# Reading a minibinder's interface with a DUF1795 protein

The target is a DUF1795 domain-containing protein, and the sequence here may represent just one domain of it. Its binding site spans several strands, the loops around them and part of a helix.

Target sequence: MTELRYPSDDFPAPVGVRVVAPERWVPLPHVGLPLALGREVDPGEFNPNVIVTVSRIRAEQTLDDAHAEVLRKLRPMPRLRELDGGEVDVDGLPGRWLEASFKGGGGIVLVQAVRTVVVPRGPVADLVQTTGTCTLTQHPWAAAEIRAVQESLRVDR

The minibinder has 67 residues, with an N-terminal loop followed by three helices.

Starting design: FREDYPQSLLKYLLKEFNKYLKIMRDSKDKLEKAKARNQAYLVMIQIDAAHGIPMKPFVDMLDKAQQ

Folding the sequences together gives this model.
Amino acid sequence: MTELRYPSDDFPAPVGVRVVAPERWVPLPHVGLPLALGREVDPGEFNPNVIVTVSRIRAEQTLDDAHAEVLRKLRPMPRLRELDGGEVDVDGLPGRWLEASFKGGGGIVLVQAVRTVVVPRGPVADLVQTTGTCTLTQHPWAAAEIRAVQESLRVDR
Amino acid sequence: FREDYPQSLLKYLLKEFNKYLKIMRDSKDKLEKAKARNQAYLVMIQIDAAHGIPMKPFVDMLDKAQQ
Repeated sequence: MTELRYPSDDFPAPVGVRVVAPERWVPLPHVGLPLALGREVDPGEFNPNVIVTVSRIRAEQTLDDAHAEVLRKLRPMPRLRELDGGEVDVDGLPGRWLEASFKGGGGIVLVQAVRTVVVPRGPVADLVQTTGTCTLTQHPWAAAEIRAVQESLRVDR
Repeated sequence: FREDYPQSLLKYLLKEFNKYLKIMRDSKDKLEKAKARNQAYLVMIQIDAAHGIPMKPFVDMLDKAQQ
């Protein structure tokens, strides 16, 4: 007879995640996600934000599969424009990123920057994504702050 | 594609979205409406991130509420 355990090599726990909040970035309240932070702004202004998720996926699912899912979700958005994207290193792991704009309603254009990494966990993998959002009007200054948060991501295996 | 976050989180986020949508429709204060709109956007983004539910229907509801 053999004891089975969770967590173990055969049944790994989800990875931990860490980010660095720059000045004026604070935790978002009432969030059930691993991490969520928003930029303090003047009253009535949209809060630039970064959401971090950790999800379990099958070991055979790839970074390209995960990135394709990001595209599949964004392409139906009204007036979607892919602004930039490519390959990126995420805490020593291969990652993909995409920046896109789309009509957010009420004359507001949103810009999202999504970074995706797949963390091998033996028989399974963990999908880690960071999603940064700002308005197009804020993008000239907010993009660098969002990128700094996204680049600060560390994965605790 | 991936394991979903709990349905209890989705129920909470949907309740929050509808709360802010109601404020957007009912308030006579421009600042209060703008704050509610921004909170509704944040909730929508979380719903998409956690559950993969498309943002477009939520954007359409926000448009309608703003008139």

All structures and binding effects described here are computed, not measured. Each round makes one replacement in the template, the best design so far, and compares the variant with it. A replacement carries forward only if it improves the prediction.

## The chain ends and helix 3

Round 1. What does Q66F do near the binder's C-terminus, where Gln66 grazes the target's Gly105 and Gly106?

Prediction: Computed affinity is essentially unchanged. Phe66 rests against target Gly106, but this small contact apparently offers no net gain.

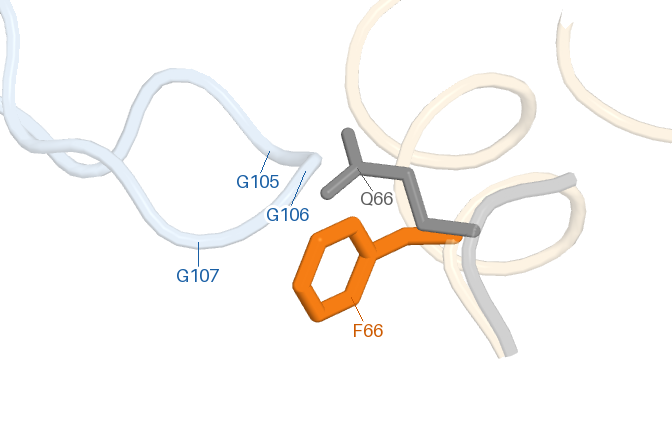
Q66F beside target Gly105, Gly106 and Gly107, with the old side chain gray, the new one orange and target residues blue. The close-ups each come from a single predicted structure, whose polar contacts are dashed; a bond that most other predictions lack is treated as absent in the text.

Round 2. Binder Phe1 nestles among target Ile57, Gln61, Asp65, Ala66 and Leu127, with a backbone hydrogen bond to Gln61. How does F1G fare?

Prediction: Predicted affinity is lower. Gly1 makes no lasting contact, and binder Tyr5 loses its packing against target Leu33 and Pro34. The phenyl ring probably helps anchor the whole N-terminal loop.

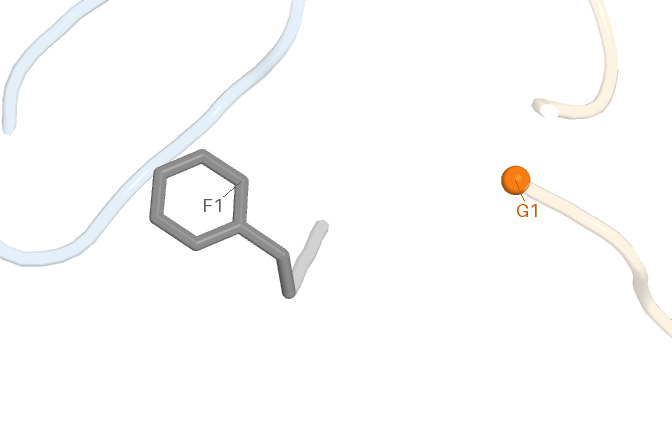
F1G, with the old binder laid onto the new pose and no target residue near enough to draw.

Round 3. Binder Glu3 lies against target Arg56, and their backbones share a hydrogen bond. What happens when E3D shortens the side chain?

Prediction: The calculation is indifferent. Asp3 keeps both interactions, consistent with a backbone pairing that depends little on side-chain length.

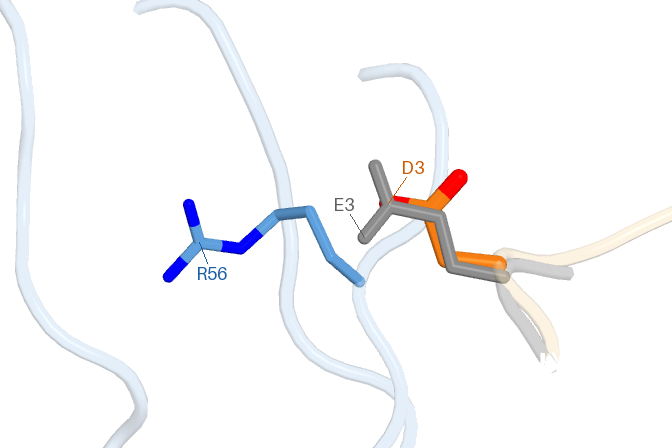
E3D next to target Arg56.

Round 4. On binder helix 3, Lys56 brushes target Pro76 and Met77. What is the effect of K56A?

Prediction: Modelled affinity holds level. Ala56 makes only glancing contact with target Met77 and Pro78, suggesting that the lysine's length and charge contribute little.

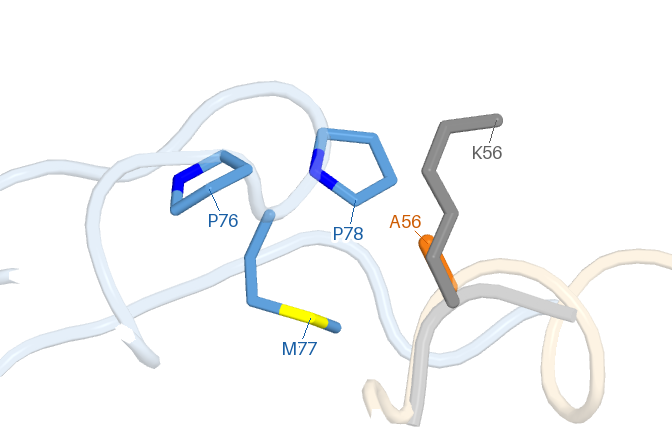
K56A near target Pro76, Met77 and Pro78.

## Along the face of helix 2

Round 5. Binder Ile45 sits against Ile51 and Thr133 on the target's strands. How does the site respond to I45S?

Prediction: Predicted affinity is much lower. Ser45 scarcely reaches either residue. Losing the branched side chain likely leaves a gap between helix and strands.

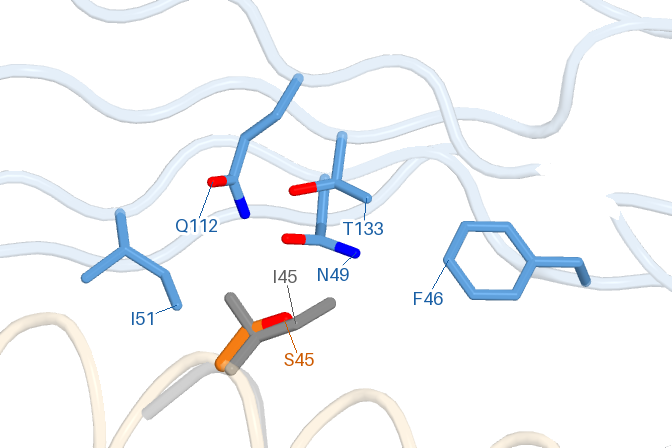
I45S among target Phe46, Asn49, Ile51, Gln112 and Thr133.

Round 6. Binder Asp48 forms a salt bridge with target Lys73. What does the extra methylene of D48E do?

Prediction: The replacement is computed to be neutral. Glu48 forms the same bridge, so the flexible lysine seems able to meet either carboxylate.

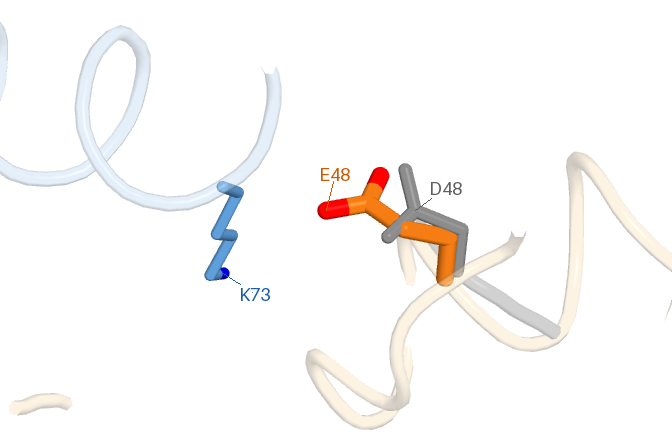
D48E opposite target Lys73.

Round 7. Binder Leu42 leans on target Asn49. What follows from L42D?

Prediction: It is strongly disfavored by the calculation. The variant cannot be placed reliably on the target, so its contacts are unknown. A plausible cause is the cost of burying a charge where a hydrophobic side chain fits.

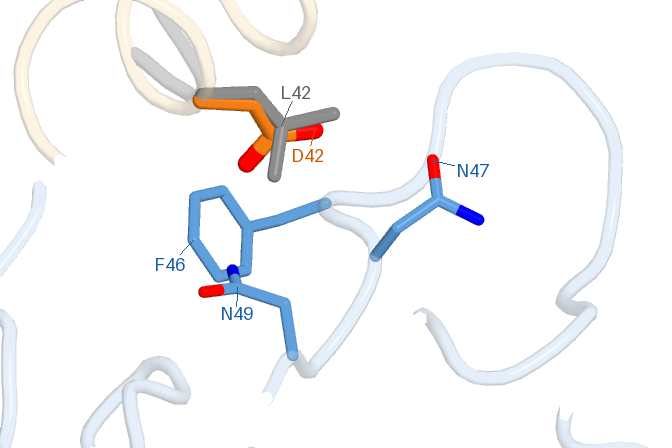
L42D laid onto the earlier design's pose, with target Phe46, Asn47 and Asn49.

Round 8. Binder Gln39 has no consistent partner on the target. How does Q39N compare?

Prediction: Expected affinity stays about the same. Asn39 also lacks a partner, which probably explains the tolerance. Elsewhere, binder Arg2 picks up contact with target Leu127, without evident benefit.

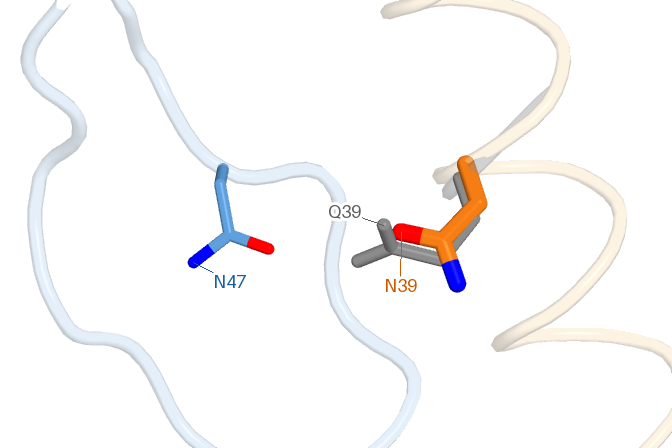
Q39N in the vicinity of target Asn47.

Round 9. Binder Lys35 rests on Pro43 in a target loop. What comes of K35M?

Prediction: There is little change in computed affinity. Met35 only skims target Gly44, so the lysine's contact with the proline appears dispensable.

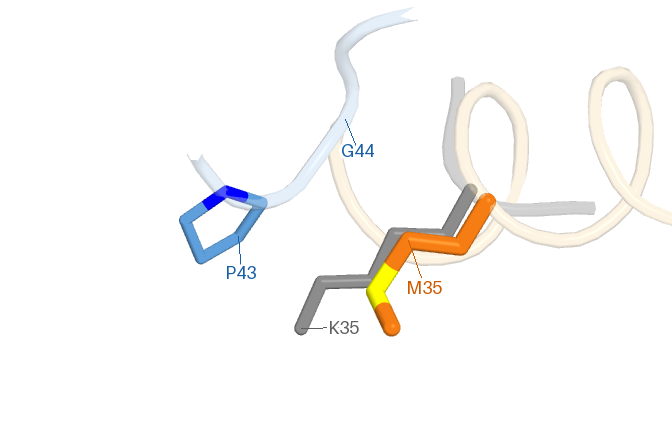
K35M alongside target Pro43 and Gly44.

Round 10. L42F puts an aromatic ring in place of binder Leu42, whose partner is target Asn49. How does it rank?

Prediction: Predicted affinity is higher, and the L42F variant becomes the template. Phe42 retains target Asn49 and also reaches Leu28, Val31 and Ile51, probably covering a hydrophobic patch that leucine leaves open. Binder Tyr41 and Leu62 gain packing against target Gly105, although Tyr41 loses its hydrogen bond to the target's Gly104 backbone.

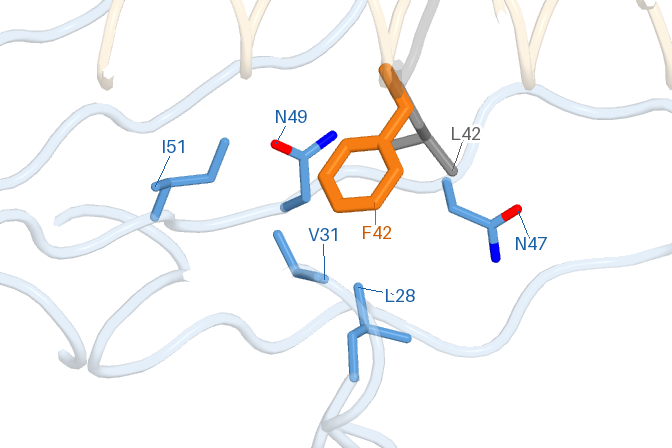
L42F with target Leu28, Val31, Asn47, Asn49 and Ile51.

Round 11. Binder Ala49 is just within reach of target Ile51 and Thr53. What does A49P do here?

Prediction: It is computed to be highly unfavorable. Pro49 grazes target Thr53, while binder Phe42 loses target Asn49 and Ile51, and binder Arg37 loses target Ile108. New contacts from binder Leu9 and Tyr12 to target Val31 do not compensate. Proline lacks the backbone NH used in helical hydrogen bonds and may distort helix 2.

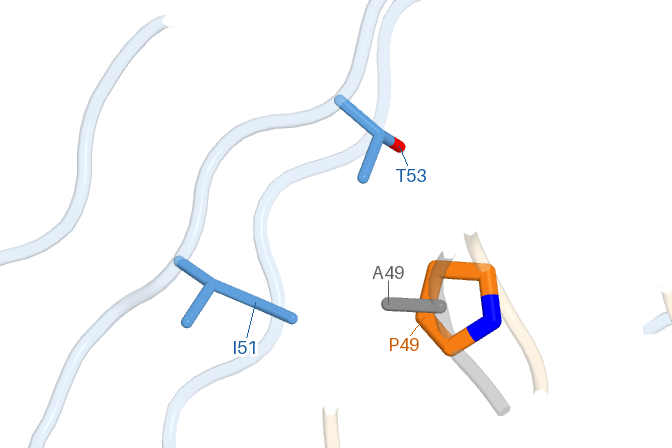
A49P facing target Ile51 and Thr53.

## Around the target's glycine-rich loop

Round 12. Met24, on binder helix 1, makes no sustained contact with the target. What is the result of M24F?

Prediction: The calculation favors it, and the template now carries M24F/L42F. Phe24 meets target Gly106, while binder Ala49, Lys56 and Val59 gain packing against target Ile51, Pro76 and Met77, respectively. Glycine leaves its backbone accessible to a flat ring, which may help seat the binder more closely.

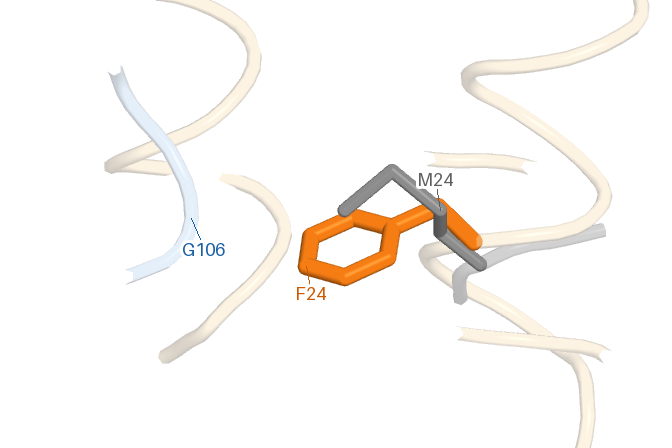
M24F beside target Gly106.

Round 13. Binder Asp63 hydrogen-bonds to the backbone of target Gly106. Where does D63S leave the design?

Prediction: Modelled affinity is about level with the template's. Ser63 only brushes target Gly105 and Gly106, and binder Pro54 gains contact with target Lys73. The lost bond may be worth little because water can take its place.

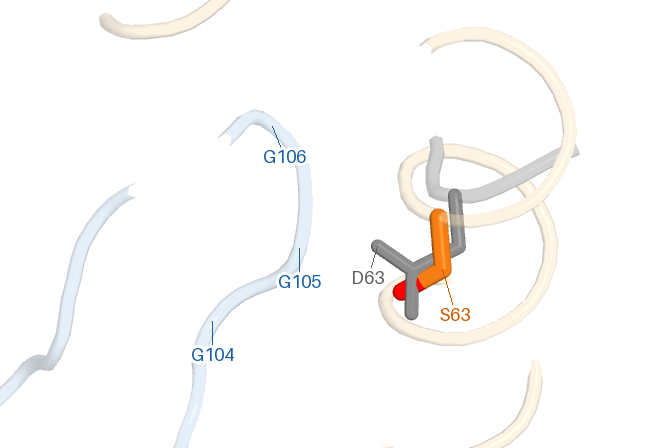
D63S near target Gly104, Gly105 and Gly106.

Round 14. Next door on binder helix 3, Leu62 lies against target Gly105. What about L62D?

Prediction: Predicted affinity is far lower. Asp62 still touches that glycine, but distant contacts disappear: binder Glu3 parts from target Arg56, and binder Tyr5 from target Pro34. Binder Tyr12 gains target Val31. The local contact does not explain the drop; perhaps a charge here disturbs the packing between the binder's own helices.

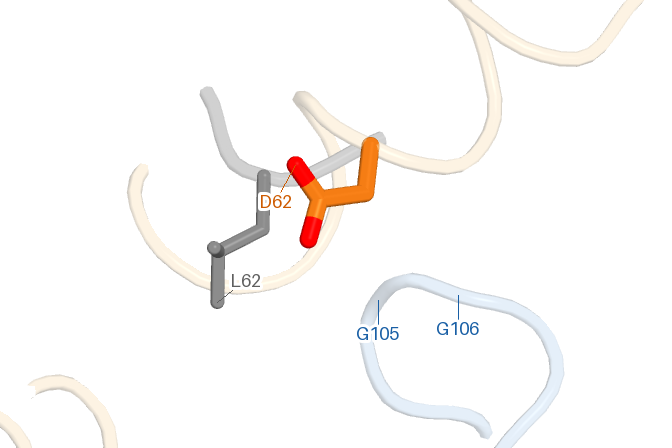
L62D next to target Gly105 and Gly106.

## Helix 2 and its polar and nonpolar partners

Round 15. Binder Asn38 hydrogen-bonds to the backbones of target Gly44 and Glu45 and touches Phe46. How does N38L, similar in size but nonpolar, perform?

Prediction: The calculation strongly disfavors it. Leu38 contacts target Phe46 and Asn47, but its side chain cannot form hydrogen bonds, likely leaving the loop's backbone unsatisfied. Binder Ala49 also loses target Ile51, and a new bond from binder Arg37 to the target's Gly106 backbone does not make up the difference.

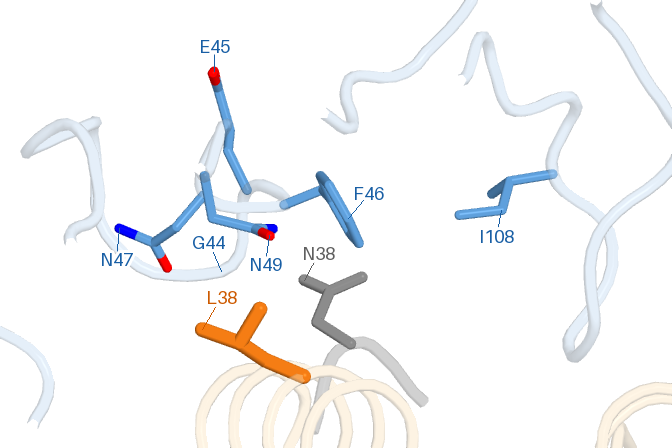
N38L with target residues including Gly44, Glu45, Phe46 and Asn47.

Round 16. In this template, binder Asp48 engages target Lys73 through a salt bridge, a backbone hydrogen bond and packing. What happens with D48Q?

Prediction: The replacement is computed to be very unfavorable. Gln48 hydrogen-bonds to target Gln112 instead, and binder Phe24, Ala49 and Leu62 lose packing contacts. Since the similarly sized glutamate is tolerated in round 6, on an earlier template, the missing negative charge is the likely cause.

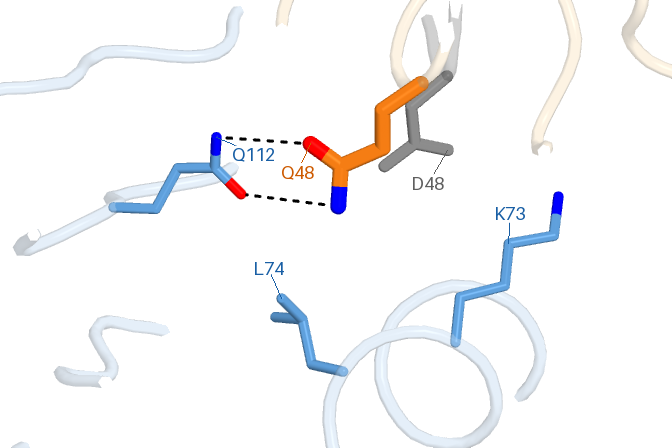
D48Q among target Lys73, Leu74 and Gln112.

Round 17. Binder Ile45 still sits on target Ile51 and Thr133. What does I45T bring?

Prediction: Computed affinity hardly moves, so isoleucine stays. Thr45 contacts target Ile51 and Thr131 and hydrogen-bonds to Gln112, with a few other contacts shifting elsewhere. Unlike serine, threonine shares isoleucine's beta branch, which may preserve enough packing while its hydroxyl finds a partner. The template has also changed since the serine round.

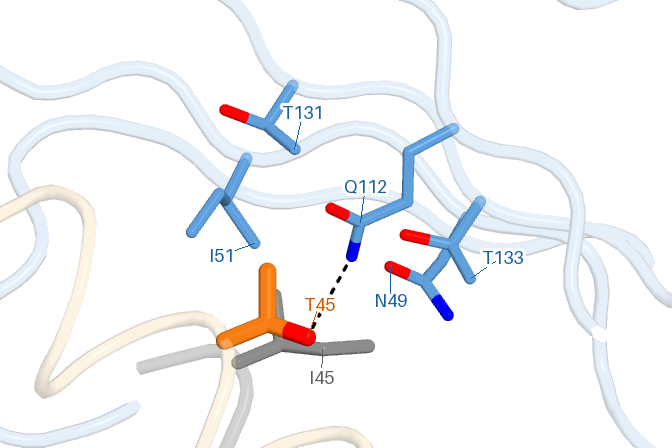
I45T with target Asn49, Ile51, Gln112, Thr131 and Thr133.

Round 18. Binder Tyr41 touches target Phe46, Gly104, Gly105, Ile108 and Leu110, and hydrogen-bonds to the Gly105 backbone. How does Y41I turn out?

Prediction: Predicted affinity is higher, and Y41I joins the template. Ile41 keeps the target's hydrophobic Phe46, Ile108 and Leu110 but gives up the glycines. Binder Val59 gains target Lys103, while binder Gln46, Asp48 and Lys56 lose some packing. Contacts alone do not explain the gain; a compact side chain may suit this patch without crowding the loop.

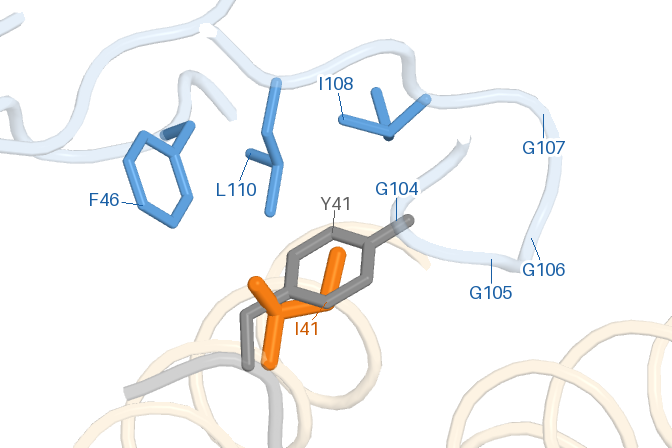
Y41I beside target Phe46, Gly104 through Gly107, Ile108 and Leu110.

Round 19. Binder Lys35 now only skims target Pro43 and Gly44. What is the effect of K35H?

Prediction: The calculation shows no clear preference, and lysine stays. His35 has no persistent target contact, as might be expected at the interface's edge. Binder Ala50 gains target Leu33, while binder Tyr5, Leu9 and Asp48 shed some interactions, with little net effect.

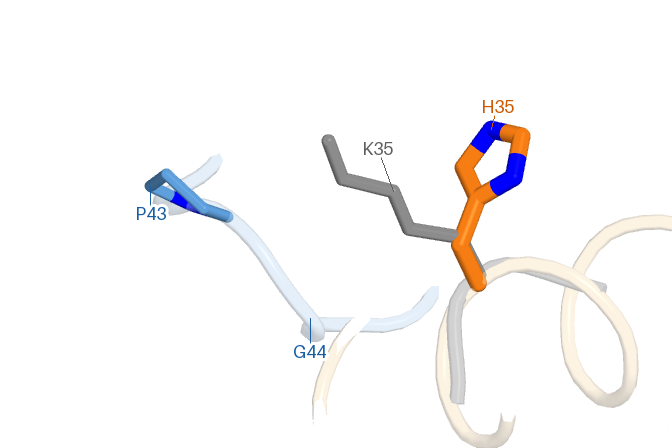
K35H near target Pro43 and Gly44.

## The interface as a whole

The best design of the series carries M24F/Y41I/L42F. Its predicted affinity is much higher than the starting design's, and its interface is modelled with confidence.

Final design: FREDYPQSLLKYLLKEFNKYLKIFRDSKDKLEKAKARNQAIFVMIQIDAAHGIPMKPFVDMLDKAQQ

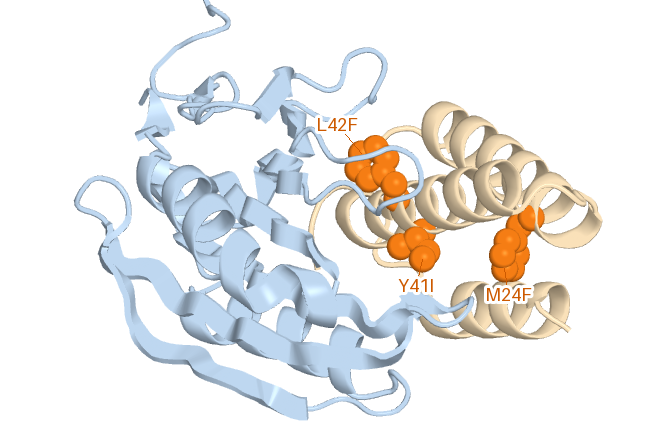
The final complex, with the target pale blue, the binder pale orange and side chains that differ from the start as orange spheres.

The predictions favor a binder whose helix 2 combines hydrophobic packing with specific polar contacts. They prefer phenylalanine at binder position 42, reaching target Leu28, Val31 and Ile51, and isoleucine over tyrosine at 41, against target Phe46, Ile108 and Leu110. Position 45 suits a beta-branched residue, either isoleucine or threonine. Among polar positions, they favor asparagine at 38, bonded to the target's Gly44 and Glu45 backbone, and a carboxylate at 48, paired with target Lys73.

Beyond that helix, the calculation favors aromatic rings at binder positions 1 and 24, the first near target Ile57 and Leu127 and the second on target Gly106, along with leucine at 62. Binder positions 3, 35, 39, 56, 63 and 66 tolerate the replacements tried.

The changes to avoid, according to the predictions, are aspartate at binder position 42 or 62, proline at 49, glycine at 1, serine at 45, and losing either the hydrogen-bonding side chain at 38 or the negative charge at 48.